# Designing a minibinder against a Spirosoma DUF4468 protein

How do you cover an oily surface that has charges scattered around it? That is the problem posed by this site on a DUF4468 domain-containing protein from Spirosoma, where strands rich in leucine, isoleucine and methionine run alongside acidic and basic residues. The structures here are computed, so every effect on binding is a prediction rather than a measurement.

Target sequence: MKQALIVLGLAGLMQAALAKNELTDSVSYRSANALVTDMARLIRQHAYLNAITMVHRYDAWADTTQGCKLYIGEQIDLLGDPGEVEWYYIDFKQPIKANELKVVMGKNDNFILEASKSITKKIKRRVKNNQQLNQERNARLSILFLTDRKKRTVDFGQLQKQLSDIISQLIEN

Starting minibinder, 68 residues: MKTVEDYLKEARELLKDDDYPLHVKEKGDRVVVDYKADGKIYVALFEKKDDKYELKEEVIFDFENLNR

Structure prediction before any mutation:
């Protein structure tokens, strides 16, 4: 029983160690891996749409073991029925161009994190003959920070500034 | 009289080169639709009354320079 608690602590340590395996550059060494890890955390914690009977939920994590990838899962509930999770990733092994990932502002501090087709892959799992096959194709992805509710648990204005700052450090130039 | 089908036809015309998918779900007497057009994201609820679907609620998220 005490072993399960120790394993959870070791998993946390391995997560921290993986975050330190970033791209090799002296001034920006914490930049790509740490930036993408922070972006994943902000998406996981705060991305959603909640309007009428439609809910978009997001999961996200960084894979920093061989380069740097941001994985995003999107699940859309329609009239109370959960959809299948759609999986995407963005590869940050190379710096991105300014228009490939951006914050798009809306009214009332609502915003979208929009990822272009040129950097984003959609993953589709298939089962054929009891074998799982994965397919990837280019896709646009809009990660939503939208609500029609007046009260929020987090300041979207501040959140979009944090994401914009992260993105600006991932852009080439 | 505009139906859900009419709304979907209009939405498809606005979504010529759209990267945000059109989501539609019908359940009982209700249909929910979301789509992106003209720098906006629409979420609409229709309810059936007398064998016709009527728009009952719509939320519009308005953005500048969406899809740029």
């Amino acid at each position: 029983m005490k072993q399960a608690l120790i394993v959870l602590g070791l998993a946390g340590l391995m997560q921290a160690a993986l975050a330190k395996n970033e791209l090799t550059d002296s001034v920006s060494y914490r930049s790509a891996n740490a930036l993408v890890t922070d972006m994943a955390r902000l998406i996981r914690q705060h991305a959603y749409l909640n309007a009428i009977t439609m809910v978009h939920r997001y999961d996200a994590w960084a894979d920093t073991t061989q380069g740097c990838k941001l994985y995003i899962g999107e699940q859309i509930d329609l009239l109370g029925d959960p959809g299948e999770v759609e999986w995407y990733y963005i590869d940050f092994k190379q710096p991105i161009k300014a228009n490939e990932l951006k914050v798009v502002m809306g009214k009332n501090d609502n915003f979208i994190l929009e990822a272009s087709k040129s950097i984003t892959k959609k993953i589709k799992r298939r089962v054929k003959n009891n074998q799982q096959l994965n397919q990837e194709r280019n896709a646009r992805l809009s990660i939503l920070f939208l609500t029609d509710r007046k009260k929020r648990t987090v300041d979207f204005g501040q959140l979009q500034k944090q994401l914009s700052d992260i993105i600006s450090q991932l852009i080439e130039n | 009289m505009k139906t859900v089908e009419d709304y979907l036809k209009e939405a498809r015309e606005l979504l010529k080169d759209d990267d945000y998918p059109l989501h539609v779900k019908e359940k009982g007497d209700r249909v929910v639709v979301d789509y992106k057009a003209d720098g906006k994201i629409y979420v609409a609820l229709f309810e059936k009354k007398d064998d016709k679907y009527e728009l009952k609620e719509e939320v519009i998220f308005d953005f500048e320079n969406l899809n740029r």

The binder meets the site with four strands and nearby loops. Each trial makes substitutions in the parent sequence, meaning the best binder so far.

Trial 1. Can I order Asn65 to Leu without worrying about losing binding? Prediction: No, binding likely drops, so the parent stays. This loop asparagine only grazes the target's Val104, and with leucine the complex cannot be modeled reliably. So faint a contact does not explain the loss.

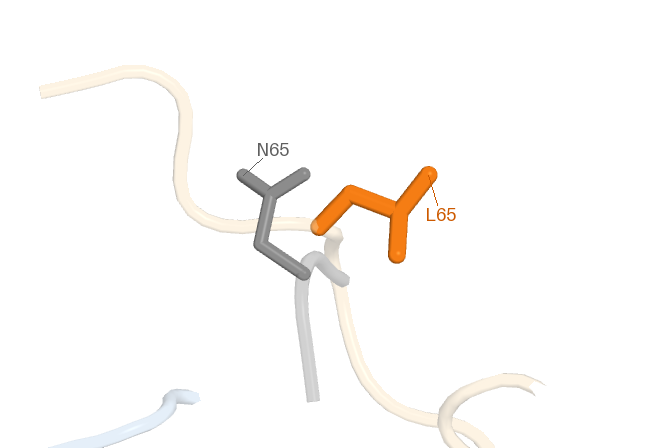
Asn65 to Leu, with the old side chain gray and the new one orange; target residues, blue in these close-ups, are too distant to appear here. The close-ups each come from a single predicted structure, whose polar contacts are dashed; a bond that most other predictions lack is treated as absent in the text.

Trial 2. True or false: with Asp34 to Gln, the binder no longer binds as well as the parent sequence. Prediction: False; it binds better, and Gln34 is carried forward. Both side chains, on strand 2, rest against the target's Met54 and hydrogen-bond to its His56. A longer, neutral amide may suit that partly oily spot better than a carboxylate, even though the binder's Phe61 loses contact with the target's Thr147.

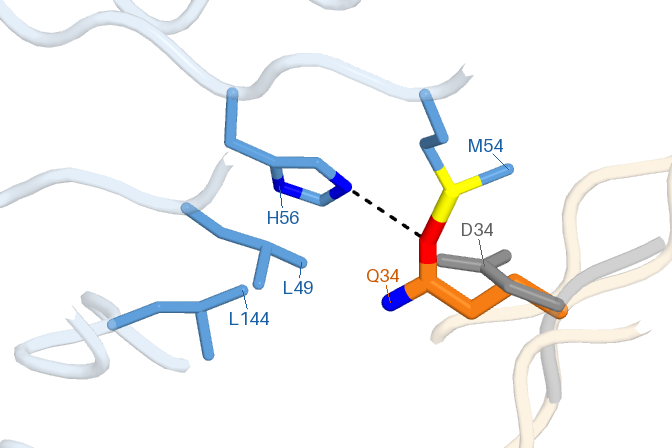
Asp34 to Gln, with the target's Leu49, Met54, His56 and Leu144.

Trial 3. Is Glu57 to Pro affinity-enhancing, affinity-reducing or affinity-neutral? Prediction: Strongly affinity-reducing, and the substitution is dropped. Glu57 lies in strand 4 against the target's Ile52, while the proline variant has no dependable placement. Proline lacks a backbone NH and fits poorly within strands, so it may distort the binder itself.

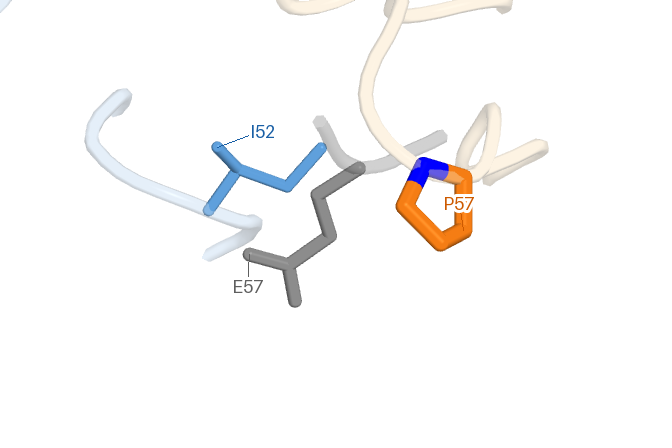
Glu57 to Pro, overlaid on the earlier pose, with the target's Ile52.

Trial 4. Can I make Tyr20 to Arg and Val32 to Leu without sacrificing binding? Prediction: No, binding likely falls, and the parent stands. On strand 2, Leu32 keeps valine's contacts with the target's Leu78 and Leu79 and adds Met54. Loop residue Tyr20 has no stable partner, whereas arginine puts a positive charge near the target's Arg140. That repulsion could outweigh both the extra packing and a new salt bridge from the binder's Asp19 to Arg140, but neither substitution is tested alone.

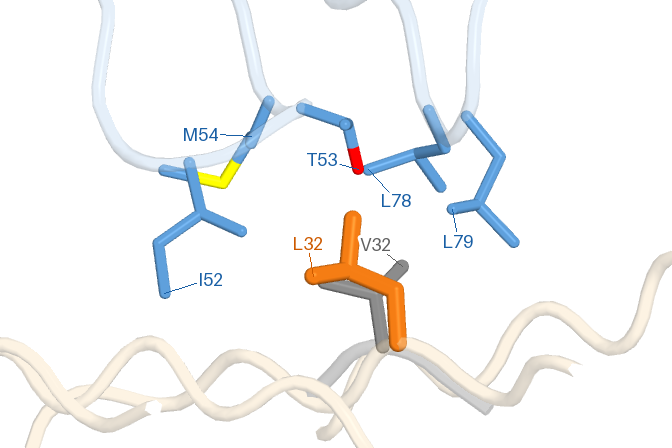
Val32 to Leu, with the target's Ile52, Thr53, Met54, Leu78 and Leu79.

Trial 5. True or false: Lys27 to Val with Glu57 to Trp weakens binding. Prediction: True, by a wide margin, so neither is kept. On strand 1, Lys27 hydrogen-bonds to the backbone of the target's Leu79 and forms a salt bridge with its Asp81. Valine's side chain can do neither, and tryptophan adds bulk beside the target's Ile52. Either could explain why no convincing complex emerges.

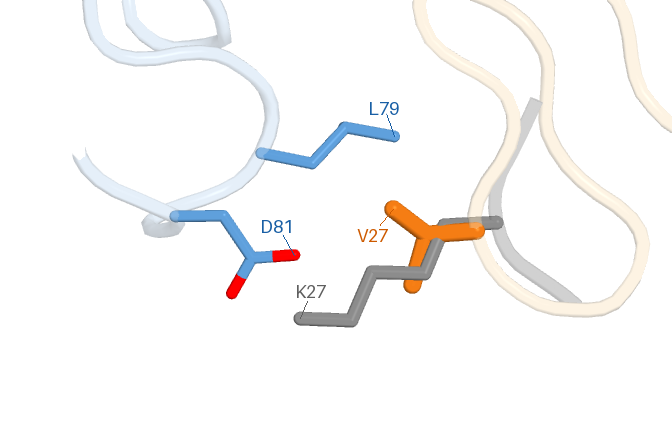
Lys27 to Val, with the target's Leu79 and Asp81.

Trial 6. How should we categorize Glu58 to Lys? Prediction: Affinity-reducing, leaving the parent in place. The strand 4 glutamate just brushes the target's Ile52, and lysine makes no lasting contact. The charge reversal might disturb the binder's own sheet, but the interface offers no clear explanation.

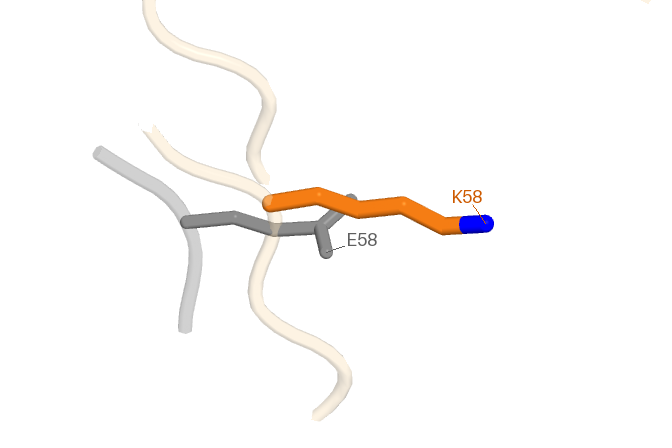
Glu58 to Lys, with the old binder overlaid on the new pose and no target residue near enough to draw.

Trial 7. Can I order Gln34 to Thr and count on keeping binding? Prediction: No, binding likely drops, so glutamine stays. Threonine still touches the target's Met54 but loses the hydrogen bond to its His56, perhaps because its hydroxyl sits too close to the backbone. The binder's Ile41 gains the target's Leu144, but contacts with the target's Leu78 and Val104 disappear, as does a salt bridge to its Lys107.

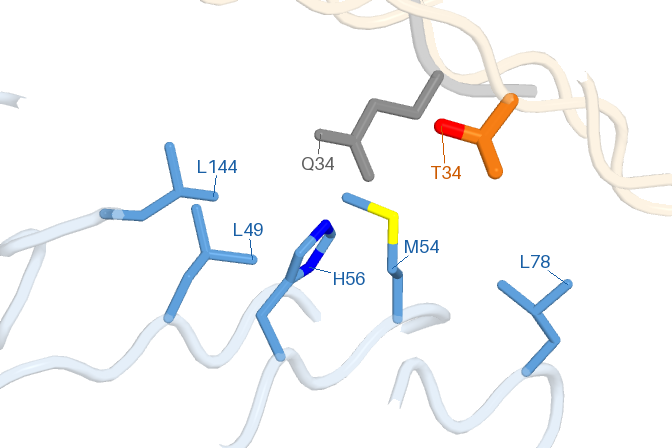
Gln34 to Thr, with the target's Leu49, Met54, His56, Leu78 and Leu144.

Trial 8. True or false: Glu58 to Val with Glu64 to Arg binds less well than the parent sequence. Prediction: True, far less well, and the pair is discarded. Glu58 is peripheral, while loop residue Glu64 makes a backbone-to-backbone hydrogen bond with the target's Met105. Arginine could in principle keep that bond, so the contacts do not explain why the pose becomes uncertain.

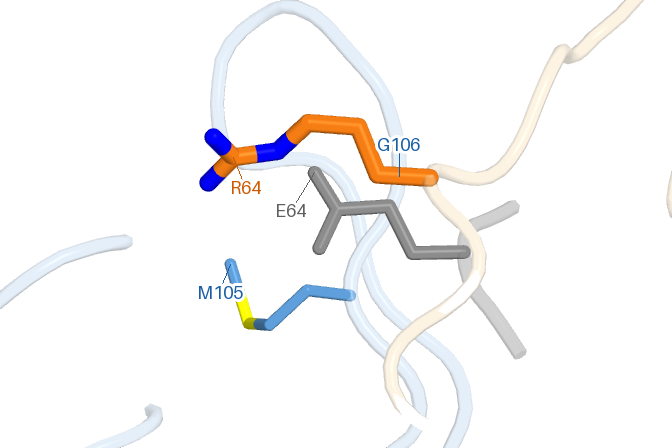
Glu64 to Arg, with the target's Met105 and Gly106.

Trial 9. Which category fits Phe61 to Gln with Glu64 to Lys? Prediction: Strongly affinity-reducing, so the parent is retained. On strand 4, Phe61 covers the target's Leu49, Ala51 and Leu146, a nonpolar patch that should suit an amide poorly. The variant has no reliable pose, though the charge reversal at position 64, beside the target's Met105, may share the blame.

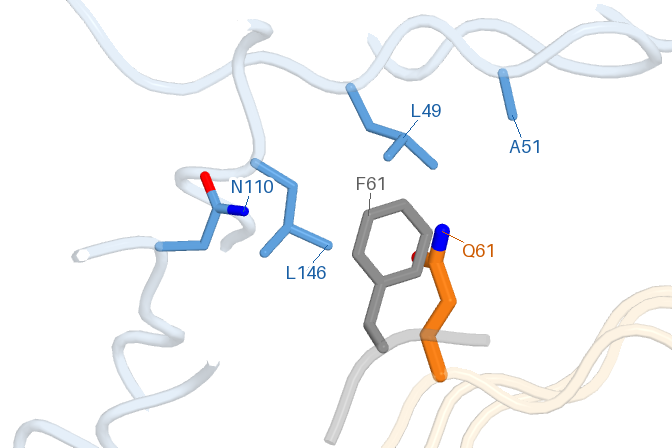
Phe61 to Gln, with the target's Leu49, Ala51, Asn110 and Leu146.

Trial 10. Can I introduce Asp19 to Gln and His23 to Arg without losing binding? Prediction: No, binding likely drops sharply, and both are rejected. On strand 1, Arg23 keeps histidine's contact with the target's Ile76, adds Leu78 and forms a salt bridge with Glu74. Loop position 19 shifts from the target's Lys117 to its Arg140. Losing a negative charge near those basic residues may cost more than the new contacts repay.

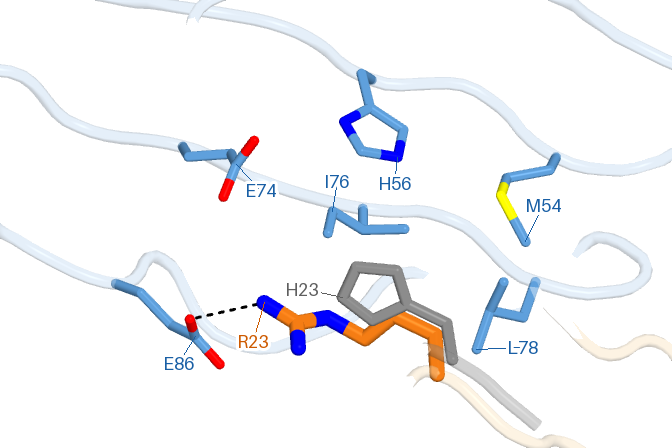
His23 to Arg, with target residues including Glu74, Ile76 and Leu78.

Trial 11. True or false: Phe61 to Leu with Leu66 to Gly lowers affinity. Prediction: True, it binds less well, and the parent remains. Leu61 scarcely reaches the target's Leu49 and Leu146, which the aromatic ring covers. Glycine gives up loop residue Leu66's packing against the target's Val104 and Ile112. Both substitutions shrink a nonpolar contact, so either could contribute.

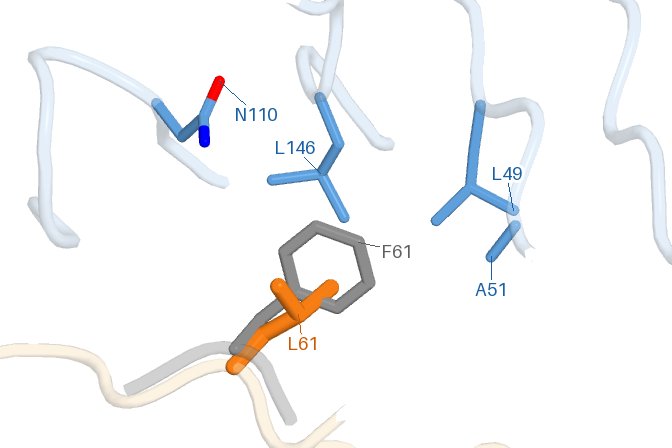
Phe61 to Leu, with the target's Leu49, Ala51, Asn110 and Leu146.

Trial 12. Does Asp19 to Val enhance affinity, reduce it or leave it alone? Prediction: It reduces affinity greatly, so aspartate stays. Asp19 lies against the target's Lys117, whereas valine finds no consistent partner, and the binder's Leu66 also loses the target's Ile112. Together with trial 10, this suggests that negative charge matters here.

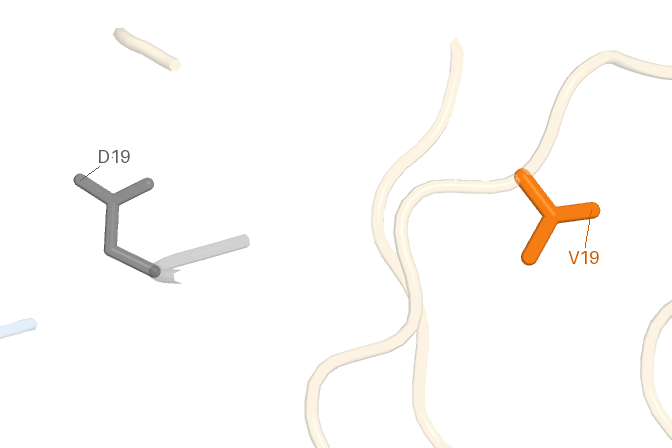
Asp19 to Val, with the old binder overlaid on the new pose and no target residue within drawing range.

Trial 13. Can I order Tyr20 to Arg, Gln34 to Phe and Phe61 to Tyr together without losing binding? Prediction: Yes, binding should improve, and all three enter the parent sequence. Phe34 trades a hydrogen bond for ring packing on the target's His56 while keeping Met54. Tyr61 still covers the target's Leu49 and Leu146, though not Ala51. Arg20 again sits near the target's Arg140, but unlike in trial 4 it forms a salt bridge with the target's Glu114, which may offset the repulsion. The binder's Asp18 also pairs with Arg140, while the salt bridge to the target's Lys107 is lost. No single substitution can be credited.

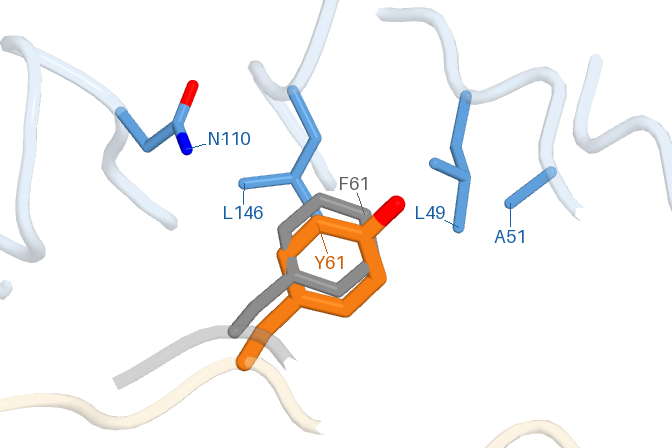
Phe61 to Tyr, with the target's Leu49, Ala51, Asn110 and Leu146.

Trial 14. True or false: combining Asp18 to Leu, Val32 to Ala and Phe63 to Leu costs binding. Prediction: True, it binds less well, so none is kept. On strand 4, Phe63 spans the target's Val104, Met105, Gly106, Phe111, Ile112 and Leu146, of which leucine retains only Ile112. Leu18 forfeits the salt bridge to the target's Arg140, while Ala32 still touches its Leu79. The lost ring and lost charge are both plausible causes.

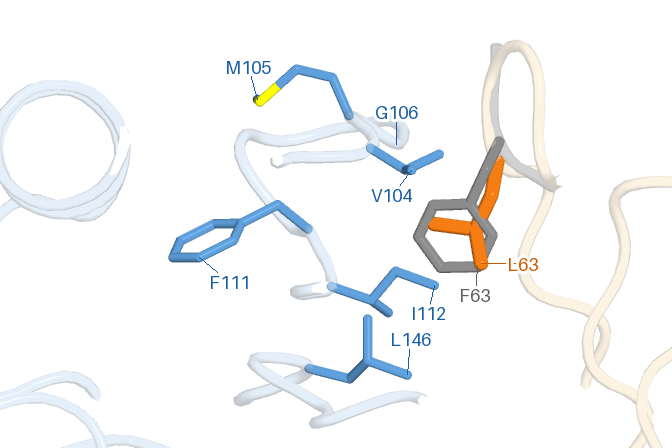
Phe63 to Leu, with the target's Val104, Met105, Gly106, Phe111, Ile112 and Leu146.

Trial 15. How do Arg30 to Ile, Ile41 to Asn and Glu64 to Asn classify as a set? Prediction: Strongly affinity-reducing, and the parent holds. Arg30, on strand 2, rests on the target's Leu79. Ile41, on strand 3, skims its Ile112, Leu144 and Leu146, and Glu64 now only grazes its Val104 and Met105. Asparagine may be too polar for position 41, but with no trustworthy model of the variant complex the cause stays open.

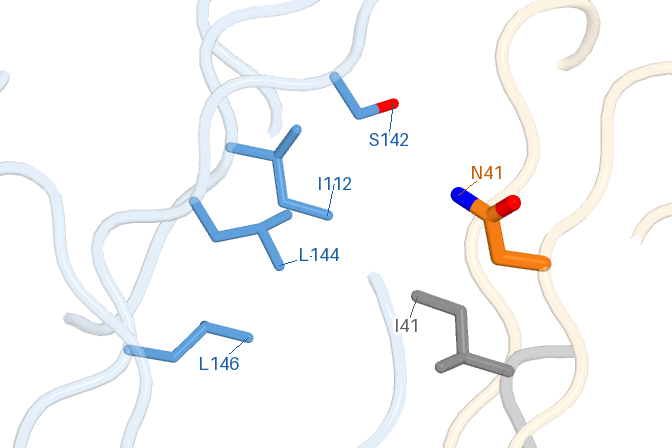
Ile41 to Asn, with the target's Ile112, Ser142, Leu144 and Leu146.

Trial 16. Can I make Lys25 to Tyr and Phe34 to Thr without giving up binding? Prediction: No, binding likely drops, so both are set aside. On strand 1, Tyr25 preserves packing on the target's Leu78 and Leu79 but replaces a salt bridge to its Asp81 with a hydrogen bond. Thr34 misses the target's His56, as in trial 7. The binder's Lys36 picks up His56, apparently without making up the difference, and its Val43 and Leu45 lose the target's Ile52.

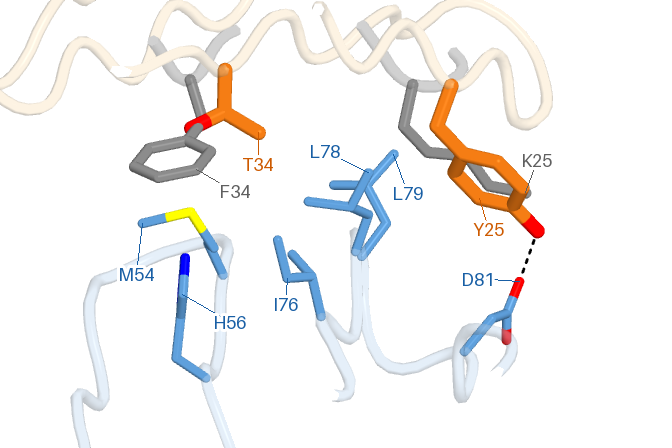
Lys25 to Tyr and Phe34 to Thr, with the target's Met54, His56, Ile76, Leu78, Leu79 and Asp81.

Trial 17. True or false: His23 to Lys with Glu57 to Tyr binds less well than the parent sequence. Prediction: True, much less well, and neither is carried forward. Lys23 loses histidine's light touch on the target's Ile76 and Leu78, while Tyr57 keeps its Ile52 and adds Thr53. The binder shifts, gaining some packing but losing salt bridges to the target's Lys117 and Arg140 and the contact between Phe34 and the target's His56. The bulkier residue at 57 may be pushing it out of register.

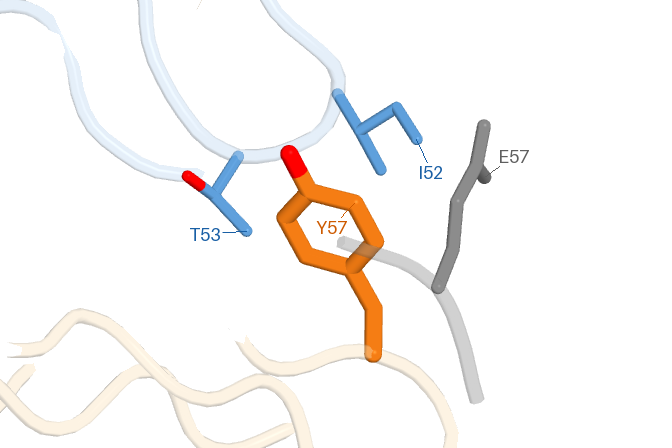
Glu57 to Tyr, with the target's Ile52 and Thr53.

Trial 18. Are Val32 to Leu and Lys36 to Phe together affinity-enhancing, affinity-reducing or affinity-neutral? Prediction: Affinity-enhancing, and both are kept. Where valine touches only the target's Leu79, leucine also reaches Ile52, Met54 and Leu78. Further along strand 2, Phe36 exchanges a salt bridge with the target's Glu114 and a hydrogen bond to its Ser142 for packing on Ile112 and Ser142. Broader nonpolar coverage probably helps, though Leu32 also appears in the unsuccessful trial 4 and cannot be credited alone.

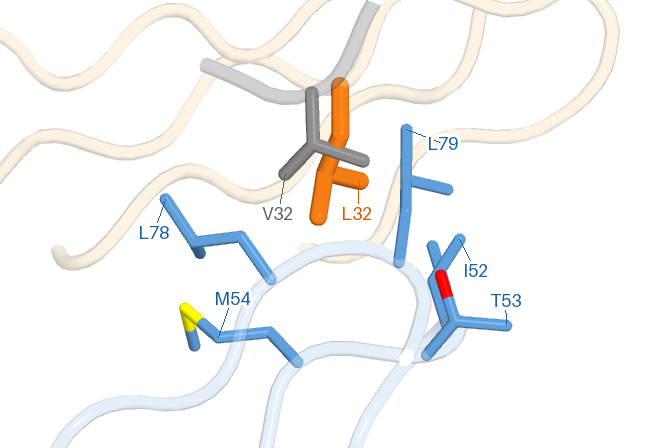
Val32 to Leu, with the target's Ile52, Thr53, Met54, Leu78 and Leu79.

The best design overall comes from trial 18 and carries Arg20, Leu32, Phe34, Phe36 and Tyr61. Its interface is modeled with confidence, and it is predicted to bind far better than the starting binder.

Final sequence: MKTVEDYLKEARELLKDDDRPLHVKEKGDRVLVFYFADGKIYVALFEKKDDKYELKEEVIYDFENLNR

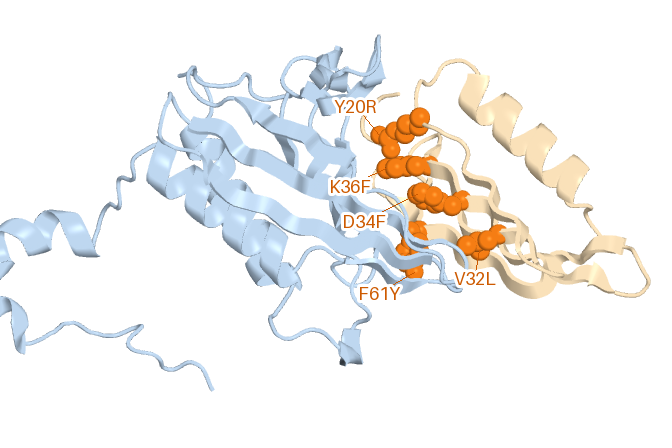
The final complex, with the target pale blue, the binder pale orange and side chains that differ from the start shown as orange spheres.

What does this target want? The predictions favor broad nonpolar coverage of its strands. That means leucine at binder position 32 over the target's Met54, Leu78 and Leu79, with Val43, Leu45 and Val59 gathered around the target's Ile52. It also means aromatic rings at 34 against the target's Met54 and His56, at 36 and 63 against its Ile112, and at 61 against its Leu49 and Leu146.

Around that core, the predictions favor complementary charges: the binder's Asp18 and Asp19 facing the target's Arg140 and Lys117, Lys25 and Lys27 facing its Asp81, and Arg20 provided it can reach the target's Glu114. They also favor keeping the binder's Glu64, whose backbone pairs with the target's Met105.

The clearest things to avoid, each tested alone, are valine at 19, threonine at 34, proline at 57, lysine at 58 and leucine at 65. Smaller side chains at 61 or 63 and large rings at 57 also fare poorly in the models, though only in combination with other substitutions.